# Substitutions in a nanobody designed against Q9FT69

The target, the protein with UniProt accession Q9FT69: LSTWVAHKDCLVLAATGSGKSLCFQIPALLTGKVVVVISPLISLMHDQCLKLSRHKVSACFLGSGQLDNCIEEKAMQGMYQIIYVCPETVVRLIKPLQKLAKTHGIALFAIDEAHCVSKWGHDFRPHYRKLSVLRENFCASNLEFLEYDVPIMALTATATVNVQEDILESLHLSKET

The starting nanobody (VHH): QLQLVETGGGLVKPGGSLRLSCVVSGFTFSSYNMAWVRQAPGKELEWVSQIAPSGGRIAYRDSVKGRFTISTDNAKNTLYLQMSSLKPEDTAVYYCARYPKDQHKTIFDYWGQGTQVTVSS

The two are predicted to dock like this:
């Protein structure tokens, strides 16, 4: 958690069910800013939103499995503290998310199941390789209203050193910029 | 007045089949999106499947895709979940749940009481 307070990217390695989702949920609660979570499956996003709803945390998911046509507009207006999106959807929503960052603030982008970016991982998903656009579109050099780059937090339960290095490289995480 | 009542649960051996039913009353069934959600003992709630009004978009959790089929009978105000090739990990209480028209406060606004499905040798 100290890494996102210092406005830095990080990679979180934690077992499924060990509370790794708290790493991105707590910043949303503490800052009052939006956290955007990228997740590979509608079932995972739906389960997380269901869990958060029972704890009265405002959260939604966006993607092809979302049945409420109005939810995307409401999310971009800042109605939800935590927004889960699939990779292809977040790429489509870059411009609205930049507006959201200006009006309400985005505390961080969390890339859940980050091992999906790696061809050498157990669950490669090609759309994950496109997520480097988040760094490009939410950095202080490109958006004048930002004092700091929006941090990117990559999270995975299992990753070898090679997969970890591939995650950092493929997502352009900031330690070697 | 608004009710969601699940039936059709029971004990079944691995590889077996069950059909769950959820009869609704107190709202216009065909105008609301519906879901099946389950909870295994000591586990978190899991979304299983969803269906849009008019039988539009249907989606399944990956672990049940190809084994479970969600459907509706709008004339009977009934939601179904046909479960086949059941596995021990499908053991759970299964809930019928309704998506609200406006999800900003909650994902599901009304739930049934659930029906127990037990898959055991």
């Amino acid at each position: 958690l100290s890494t996102w307070v210092a406005h830095k990217d990080c990679l979180v390695l934690a077992a499924t069910g060990s509370g790794k989702s708290l790493c991105f949920q707590i910043p949303a609660l503490l800052t009052g800013k939006v956290v955007v979570v990228i997740s590979p499956l509608i079932s995972l996003m739906h389960d997380q939103c269901l869990k958060l709803s029972r704890h009265k945390v405002s959260a939604c998911f966006l993607g092809s499995g979302q049945l409420d046509n109005c939810i995307e507009e409401k999310a971009m207006q800042g109605m939800y503290q935590i927004i889960y999106v699939c990779p292809e959807t977040v790429v489509r929503l870059i411009k609205p998310l930049q507006k959201l960052a200006k009006t309400h603030g985005i505390a961080l982008f969390a890339i859940d199941e980050a091992h999906c970016v790696s061809k050498w991982g157990h669950d490669f998903r090609p759309h994950y390789r496109k997520l480097s656009v988040l760094r490009e579109n939410f950095c202080a050099s490109n958006l004048e209203f930002l004092e700091y780059d929006v941090p990117i937090m990559a999270l995975t339960a299992t990753a070898t050193v090679n997969v970890q290095e591939d995650i950092l490289e493929s997502l352009h995480l900031s330690k070697e910029t | 007045q608004l009710q969601l009542v699940e039936t059709g649960g029971g004990l079944v051996k691995p590889g077996g089949s069950l059909r769950l039913s959820c009869v609704v009353s107190g709202f216009t069934f065909s105008s609301y999106n519906m879901a099946w959600v389950r909870q295994a003992p000591g586990k978190e709630l899991e979304w299983v499947s969803q269906i849009a009004p008019s039988g539009g978009r249907i989606a399944y959790r990956d672990s049940v895709k190809g084994r479970f089929t969600i459907s509706t009978d709008n004339a009977k105000n009934t939601l179904y979940l046909q479960m086949s090739s059941l596995k021990p990990e499908d053991t759970a209480v299964y809930y019928c749940a309704r998506y609200p028209k406006d999800q900003h406060k909650t994902i599901f606004d009304y739930w049934g009481q659930g029906t127990q499905v037990t898959v055991s040798s």

The site includes a helical stretch of the target bearing His46, Cys49, Leu50 and Ser53, a loop from Gly65 to Leu67, and a patch around Ile71 and Met79. The nanobody meets the helix with its framework and CDR3, the loop with all three CDRs, and the patch with CDR3. Numbering is sequential along each chain and follows no antibody scheme. All structures and outcomes here are computed predictions, untested at the bench.

Each variant is made from the best design so far, the incumbent, and compared with it.

## CDR2 position 52 and the CDR3 loop

Binder Ala52 only grazes target Leu67, while Thr106 hydrogen-bonds to target Ser53. What happens with tryptophan in place of Ala52 and tyrosine in place of Thr106?

Computed binding goes down, and the starting design stays. No reliable structure of the complex emerges, so crowding at position 52 and loss of the threonine's hydrogen bond are only possibilities.

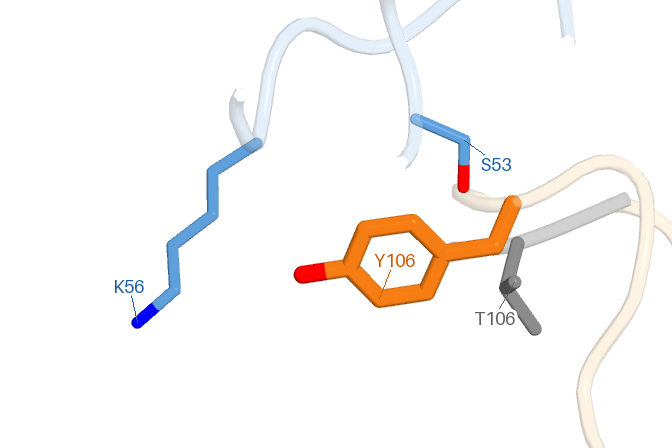
Tyrosine (orange) in place of binder Thr106 (gray), with target Ser53 and Lys56 in blue. In every panel, a dashed line is a polar contact in that particular model; only those that persist from model to model count as bonds in the text.

Binder His104 rests against target Met79. How does valine in place of His104 fare, together with phenylalanine in place of Ala52 beside target Leu67?

This variant is predicted to bind more weakly and is set aside. Its contacts are uncertain, and either substitution could be responsible.

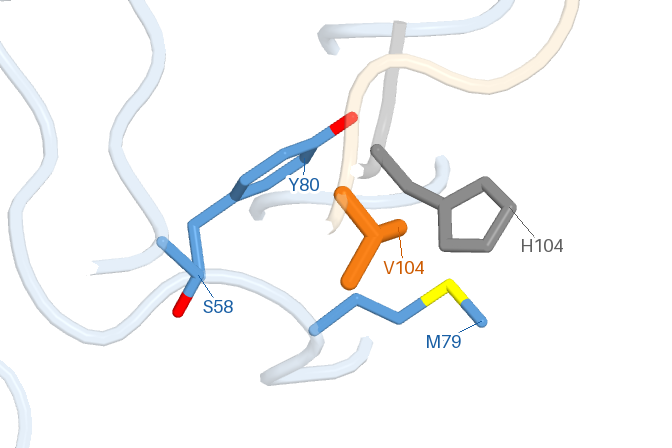
Valine in place of binder His104, with target Ser58, Met79 and Tyr80.

Binder Ile107 touches target Cys49. What if methionine in place of Ile107 accompanies tryptophan in place of the lightly engaged Ala52?

Again computed binding goes down, with no dependable placement, and the incumbent stands. All three variants put an aromatic ring at position 52, which suggests limited room there, although none tests it alone.

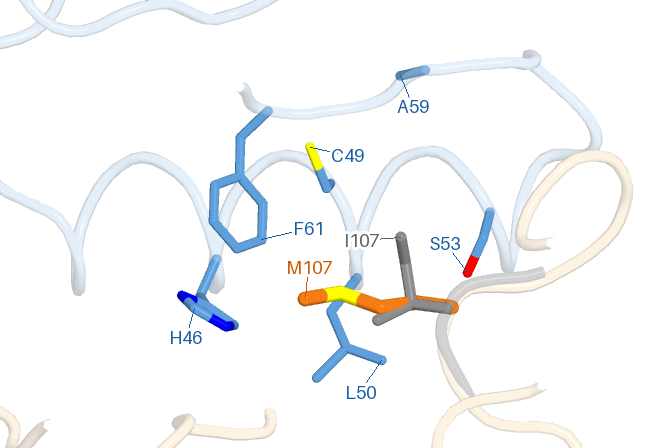
Methionine in place of binder Ile107, with target His46, Cys49, Leu50 and Phe61.

Binder Pro100 has no lasting contact with the target, and Ala52 has just its brush with target Leu67. What comes of asparagine in place of Ala52 and serine in place of Pro100?

The variant is predicted to bind more tightly, and both substitutions are carried forward. Asn52 still hardly reaches target Leu67, and Ser100 makes no steady contact. Elsewhere, binder Arg57 and His104 gain hydrogen bonds to the backbones of target Gln66 and Met79, respectively. Binder Asp102 loses its salt bridge to target Lys74, and framework packing against target Lys51 and Arg54 lapses. The benefit may be an indirect adjustment of the loops, and neither substitution can take sole credit.

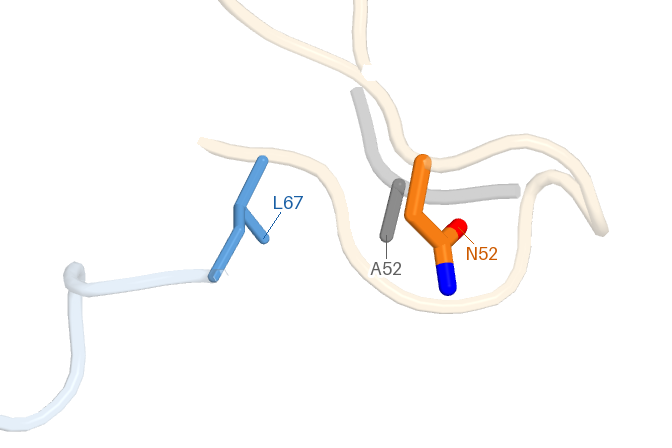
Asparagine in place of binder Ala52, with target Leu67.

## Around target Gly65, Leu67 and His46

In CDR1, binder Asn33 lies against target Leu67. What does glutamine in place of Asn33 do?

Computed binding goes down sharply, so Asn33 stays. The complex cannot be modelled with confidence. Glutamine keeps the amide but adds a methylene, so the extra length probably fits poorly.

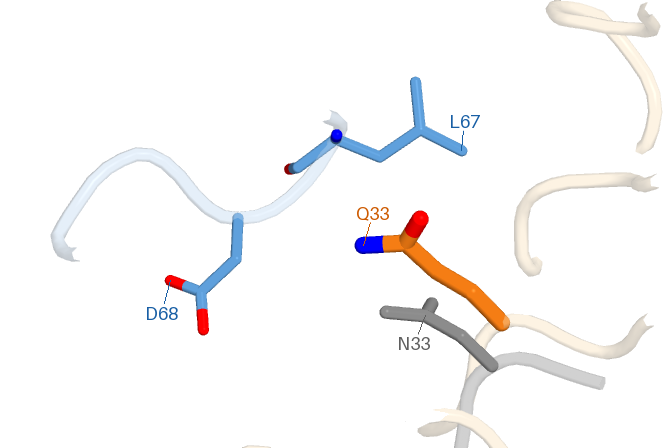
Glutamine in place of binder Asn33, with target Leu67 and Asp68.

Binder Gln50 hydrogen-bonds to the backbone of target Gly65 and contacts target Leu67. How does isoleucine in place of Gln50 compare?

Predicted binding is essentially unchanged, and the incumbent keeps its glutamine. Isoleucine retains the Leu67 contact, but its side chain cannot form the hydrogen bond. Among other shifts, binder Asn52 replaces Asn33 against target Leu67, and binder Leu45 regains target Arg54. Gains and losses may roughly cancel.

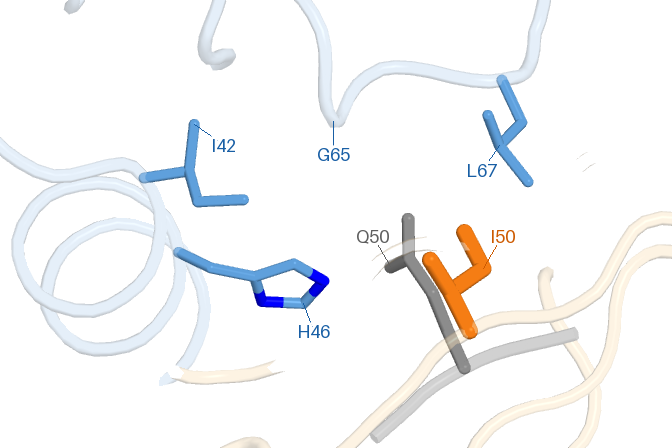
Isoleucine in place of binder Gln50, with target Ile42, His46, Gly65 and Leu67.

Binder Tyr99 both leans on and hydrogen-bonds to target His46, while Asn52 skims target Leu67. What follows from phenylalanine in place of Tyr99 and alanine in place of Asn52?

This variant is predicted to bind much more weakly and is dropped. There is no trustworthy structure to inspect. Phenylalanine lacks the hydroxyl that bonds to His46, a plausible cause, though the return to alanine may contribute.

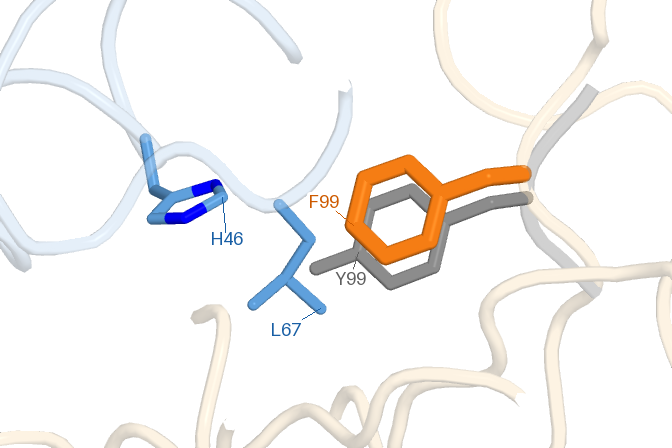
Phenylalanine in place of binder Tyr99, with target His46 and Leu67.

What about asparagine in place of Gln50, the binder residue that engages the target's Gly65 backbone and Leu67?

Computed binding goes up greatly, making this variant the incumbent. Asn50 keeps both contacts, while binder Arg57 trades a hydrogen bond to the backbone of target Ser64 for one to target Asn69. That Asn69 bond also appears with isoleucine, so it is unlikely to explain the gain alone. The shorter amide may reach Gly65 with less strain or less loss of flexibility.

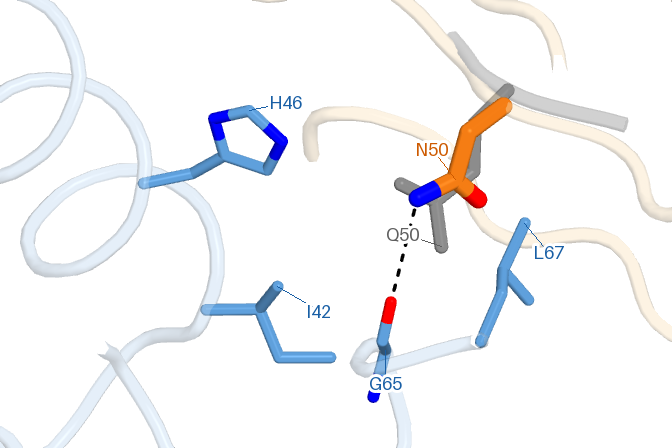
Asparagine in place of binder Gln50, with target Ile42, His46, Gly65 and Leu67.

In the incumbent, Gln103 touches target Ile71, and Tyr99 still packs and hydrogen-bonds with target His46. What is the effect of tyrosine in place of Gln103 with phenylalanine in place of Tyr99?

Much weaker binding is predicted, and neither is kept. The binding geometry is unresolved, but the missing hydroxyl at position 99 is again a suspect.

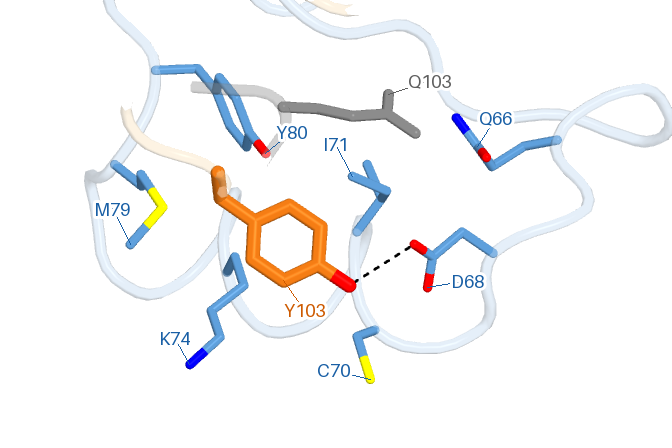
Tyrosine in place of binder Gln103, with target Gln66, Ile71, Met79 and Tyr80.

Binder Asn50 holds target Gly65 and Leu67, and binder Phe108 sits against target His46 and Leu50. How does the design respond to phenylalanine in place of Asn50 and leucine in place of Phe108?

Computed binding goes down steeply, leaving the incumbent in place. Without a credible model of the complex, the cause is open: a ring at position 50 may crowd the target loop, and leucine may cover the helix less well.

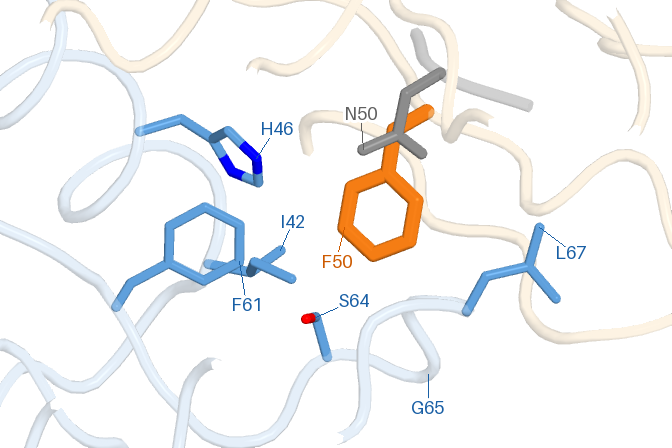
Phenylalanine in place of binder Asn50, with target His46, Ser64, Gly65 and Leu67.

## CDR3, the target helix and the neighboring loop

Binder Gln103 contacts target Ile71, while Ile107 touches target Cys49 and makes a backbone hydrogen bond to target Ser53. What results from tryptophan in place of Gln103 and methionine in place of Ile107?

The variant is predicted to bind more tightly and becomes the incumbent. Trp103 spreads across target Cys60, Phe61, Gln66, Ile71 and Tyr80. Met107 keeps isoleucine's contacts and adds target His46, Leu50 and Phe61. The broad indole and flexible methionine probably fill this largely nonpolar surface better, though their contributions cannot be separated. Methionine's earlier loss alongside Trp52 shows why a substitution should not be judged from one pairing.

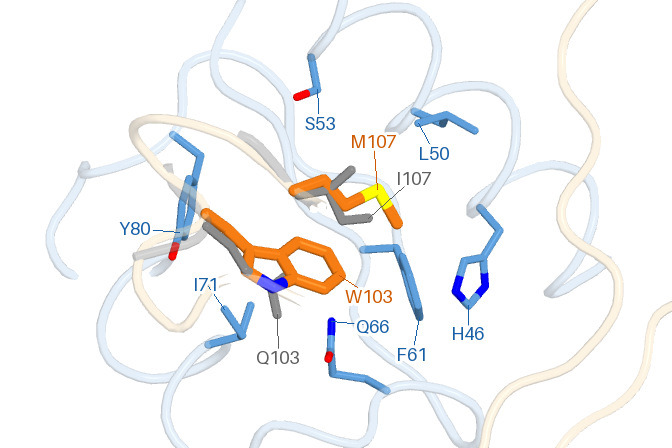
Methionine in place of binder Ile107 and tryptophan in place of Gln103, with target His46, Leu50, Phe61, Ile71 and Tyr80.

Binder Tyr99 hydrogen-bonds to target His46, and Met107 nestles against the target's helix and Phe61. What happens with histidine in place of Tyr99 and tyrosine in place of Met107?

Computed binding goes down by a wide margin, and the pair is discarded. His99 scarcely reaches target His46. Tyr107 hydrogen-bonds to it instead but lacks the contact with target Phe61, and binder Asn50 loses its bond to target Gly65. A new salt bridge from binder Glu44 to target Lys51 apparently cannot compensate.

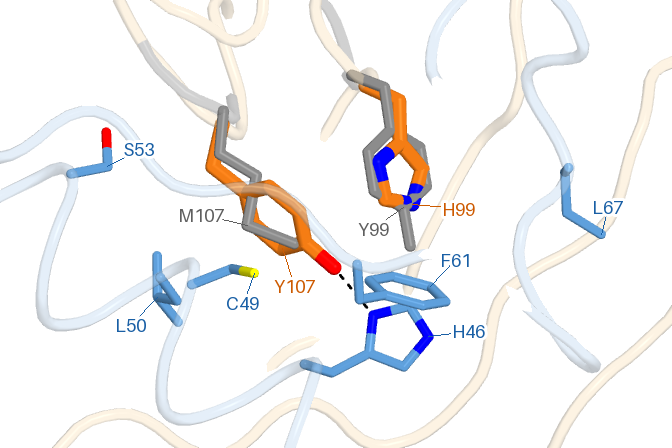
Tyrosine in place of binder Met107 and histidine in place of Tyr99, with target His46, Cys49, Leu50 and Phe61.

On its own, what does leucine in place of Tyr99, the binder's hydrogen-bond partner for target His46, do?

The nanobody is predicted to bind far more weakly, so Tyr99 stays. Leu99 finds no stable contact. Binder Asn50 switches its hydrogen bond from target Gly65 to His46, and binder Asn33 and Trp103 lose target Leu67 and Gln66, respectively. This single substitution suggests that tyrosine's reach and hydroxyl help organize the surrounding contacts, consistent with the phenylalanine and histidine variants.

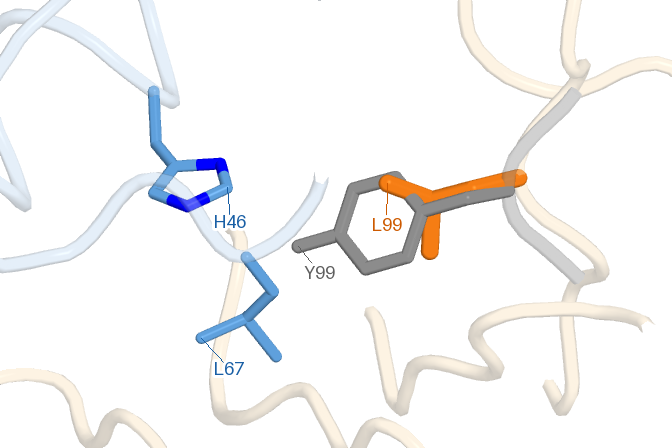
Leucine in place of binder Tyr99, with target His46 and Leu67.

Binder Asn50 bonds to the target's Gly65 backbone and rests on its Leu67. How does valine in place of Asn50 fare?

Computed binding goes down, and asparagine is retained. Valine still touches target Leu67, but the hydrogen bond disappears, as does binder Asn33's contact with Leu67. Since glutamine makes that bond yet only ties with isoleucine, the position seems to reward short length and an amide together.

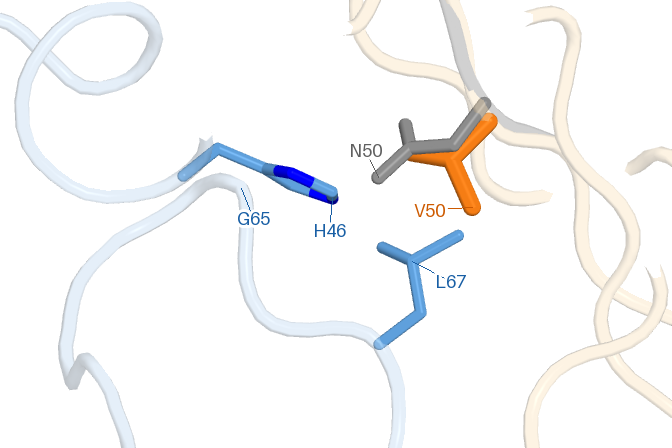
Valine in place of binder Asn50, with target His46, Gly65 and Leu67.

## The whole interface

The best design overall carries Asn50, Asn52, Ser100, Trp103 and Met107, and is predicted to bind much more tightly than the start, with a confidently modelled interface.

Its sequence: QLQLVETGGGLVKPGGSLRLSCVVSGFTFSSYNMAWVRQAPGKELEWVSNINPSGGRIAYRDSVKGRFTISTDNAKNTLYLQMSSLKPEDTAVYYCARYSKDWHKTMFDYWGQGTQVTVSS

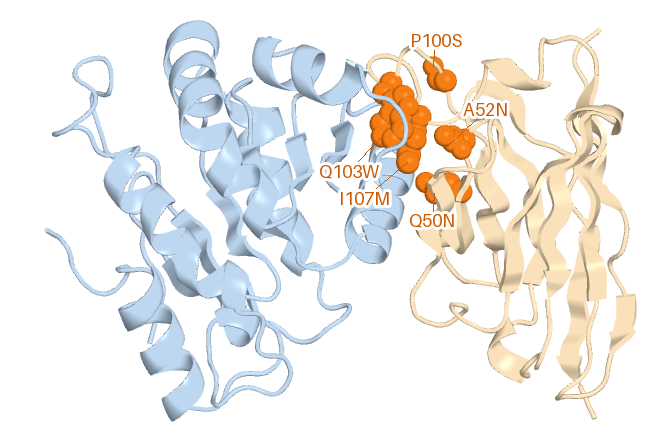
The final complex, with the target pale blue, the binder pale orange and side chains that differ from the start as orange spheres.

Against the target's Gly65–Leu67 loop, the predictions favor short amides at binder positions 33 and 50, supported by hydrogen bonds from Arg57. In CDR3 they favor tyrosine at 99 to bond with target His46, and the pair of tryptophan at 103 and methionine at 107 to cover the surface around target Phe61. Binder Leu45, Trp47, Arg61, Thr106, Phe108 and Trp111 line the target helix, and His104 holds target Met79, though none of these is varied alone.

The predictions argue against lengthening binder residue 33, replacing Tyr99, or trading Asn50 for a nonpolar side chain. More tentatively, since the evidence comes only from paired substitutions, they also disfavor an aromatic ring at position 52.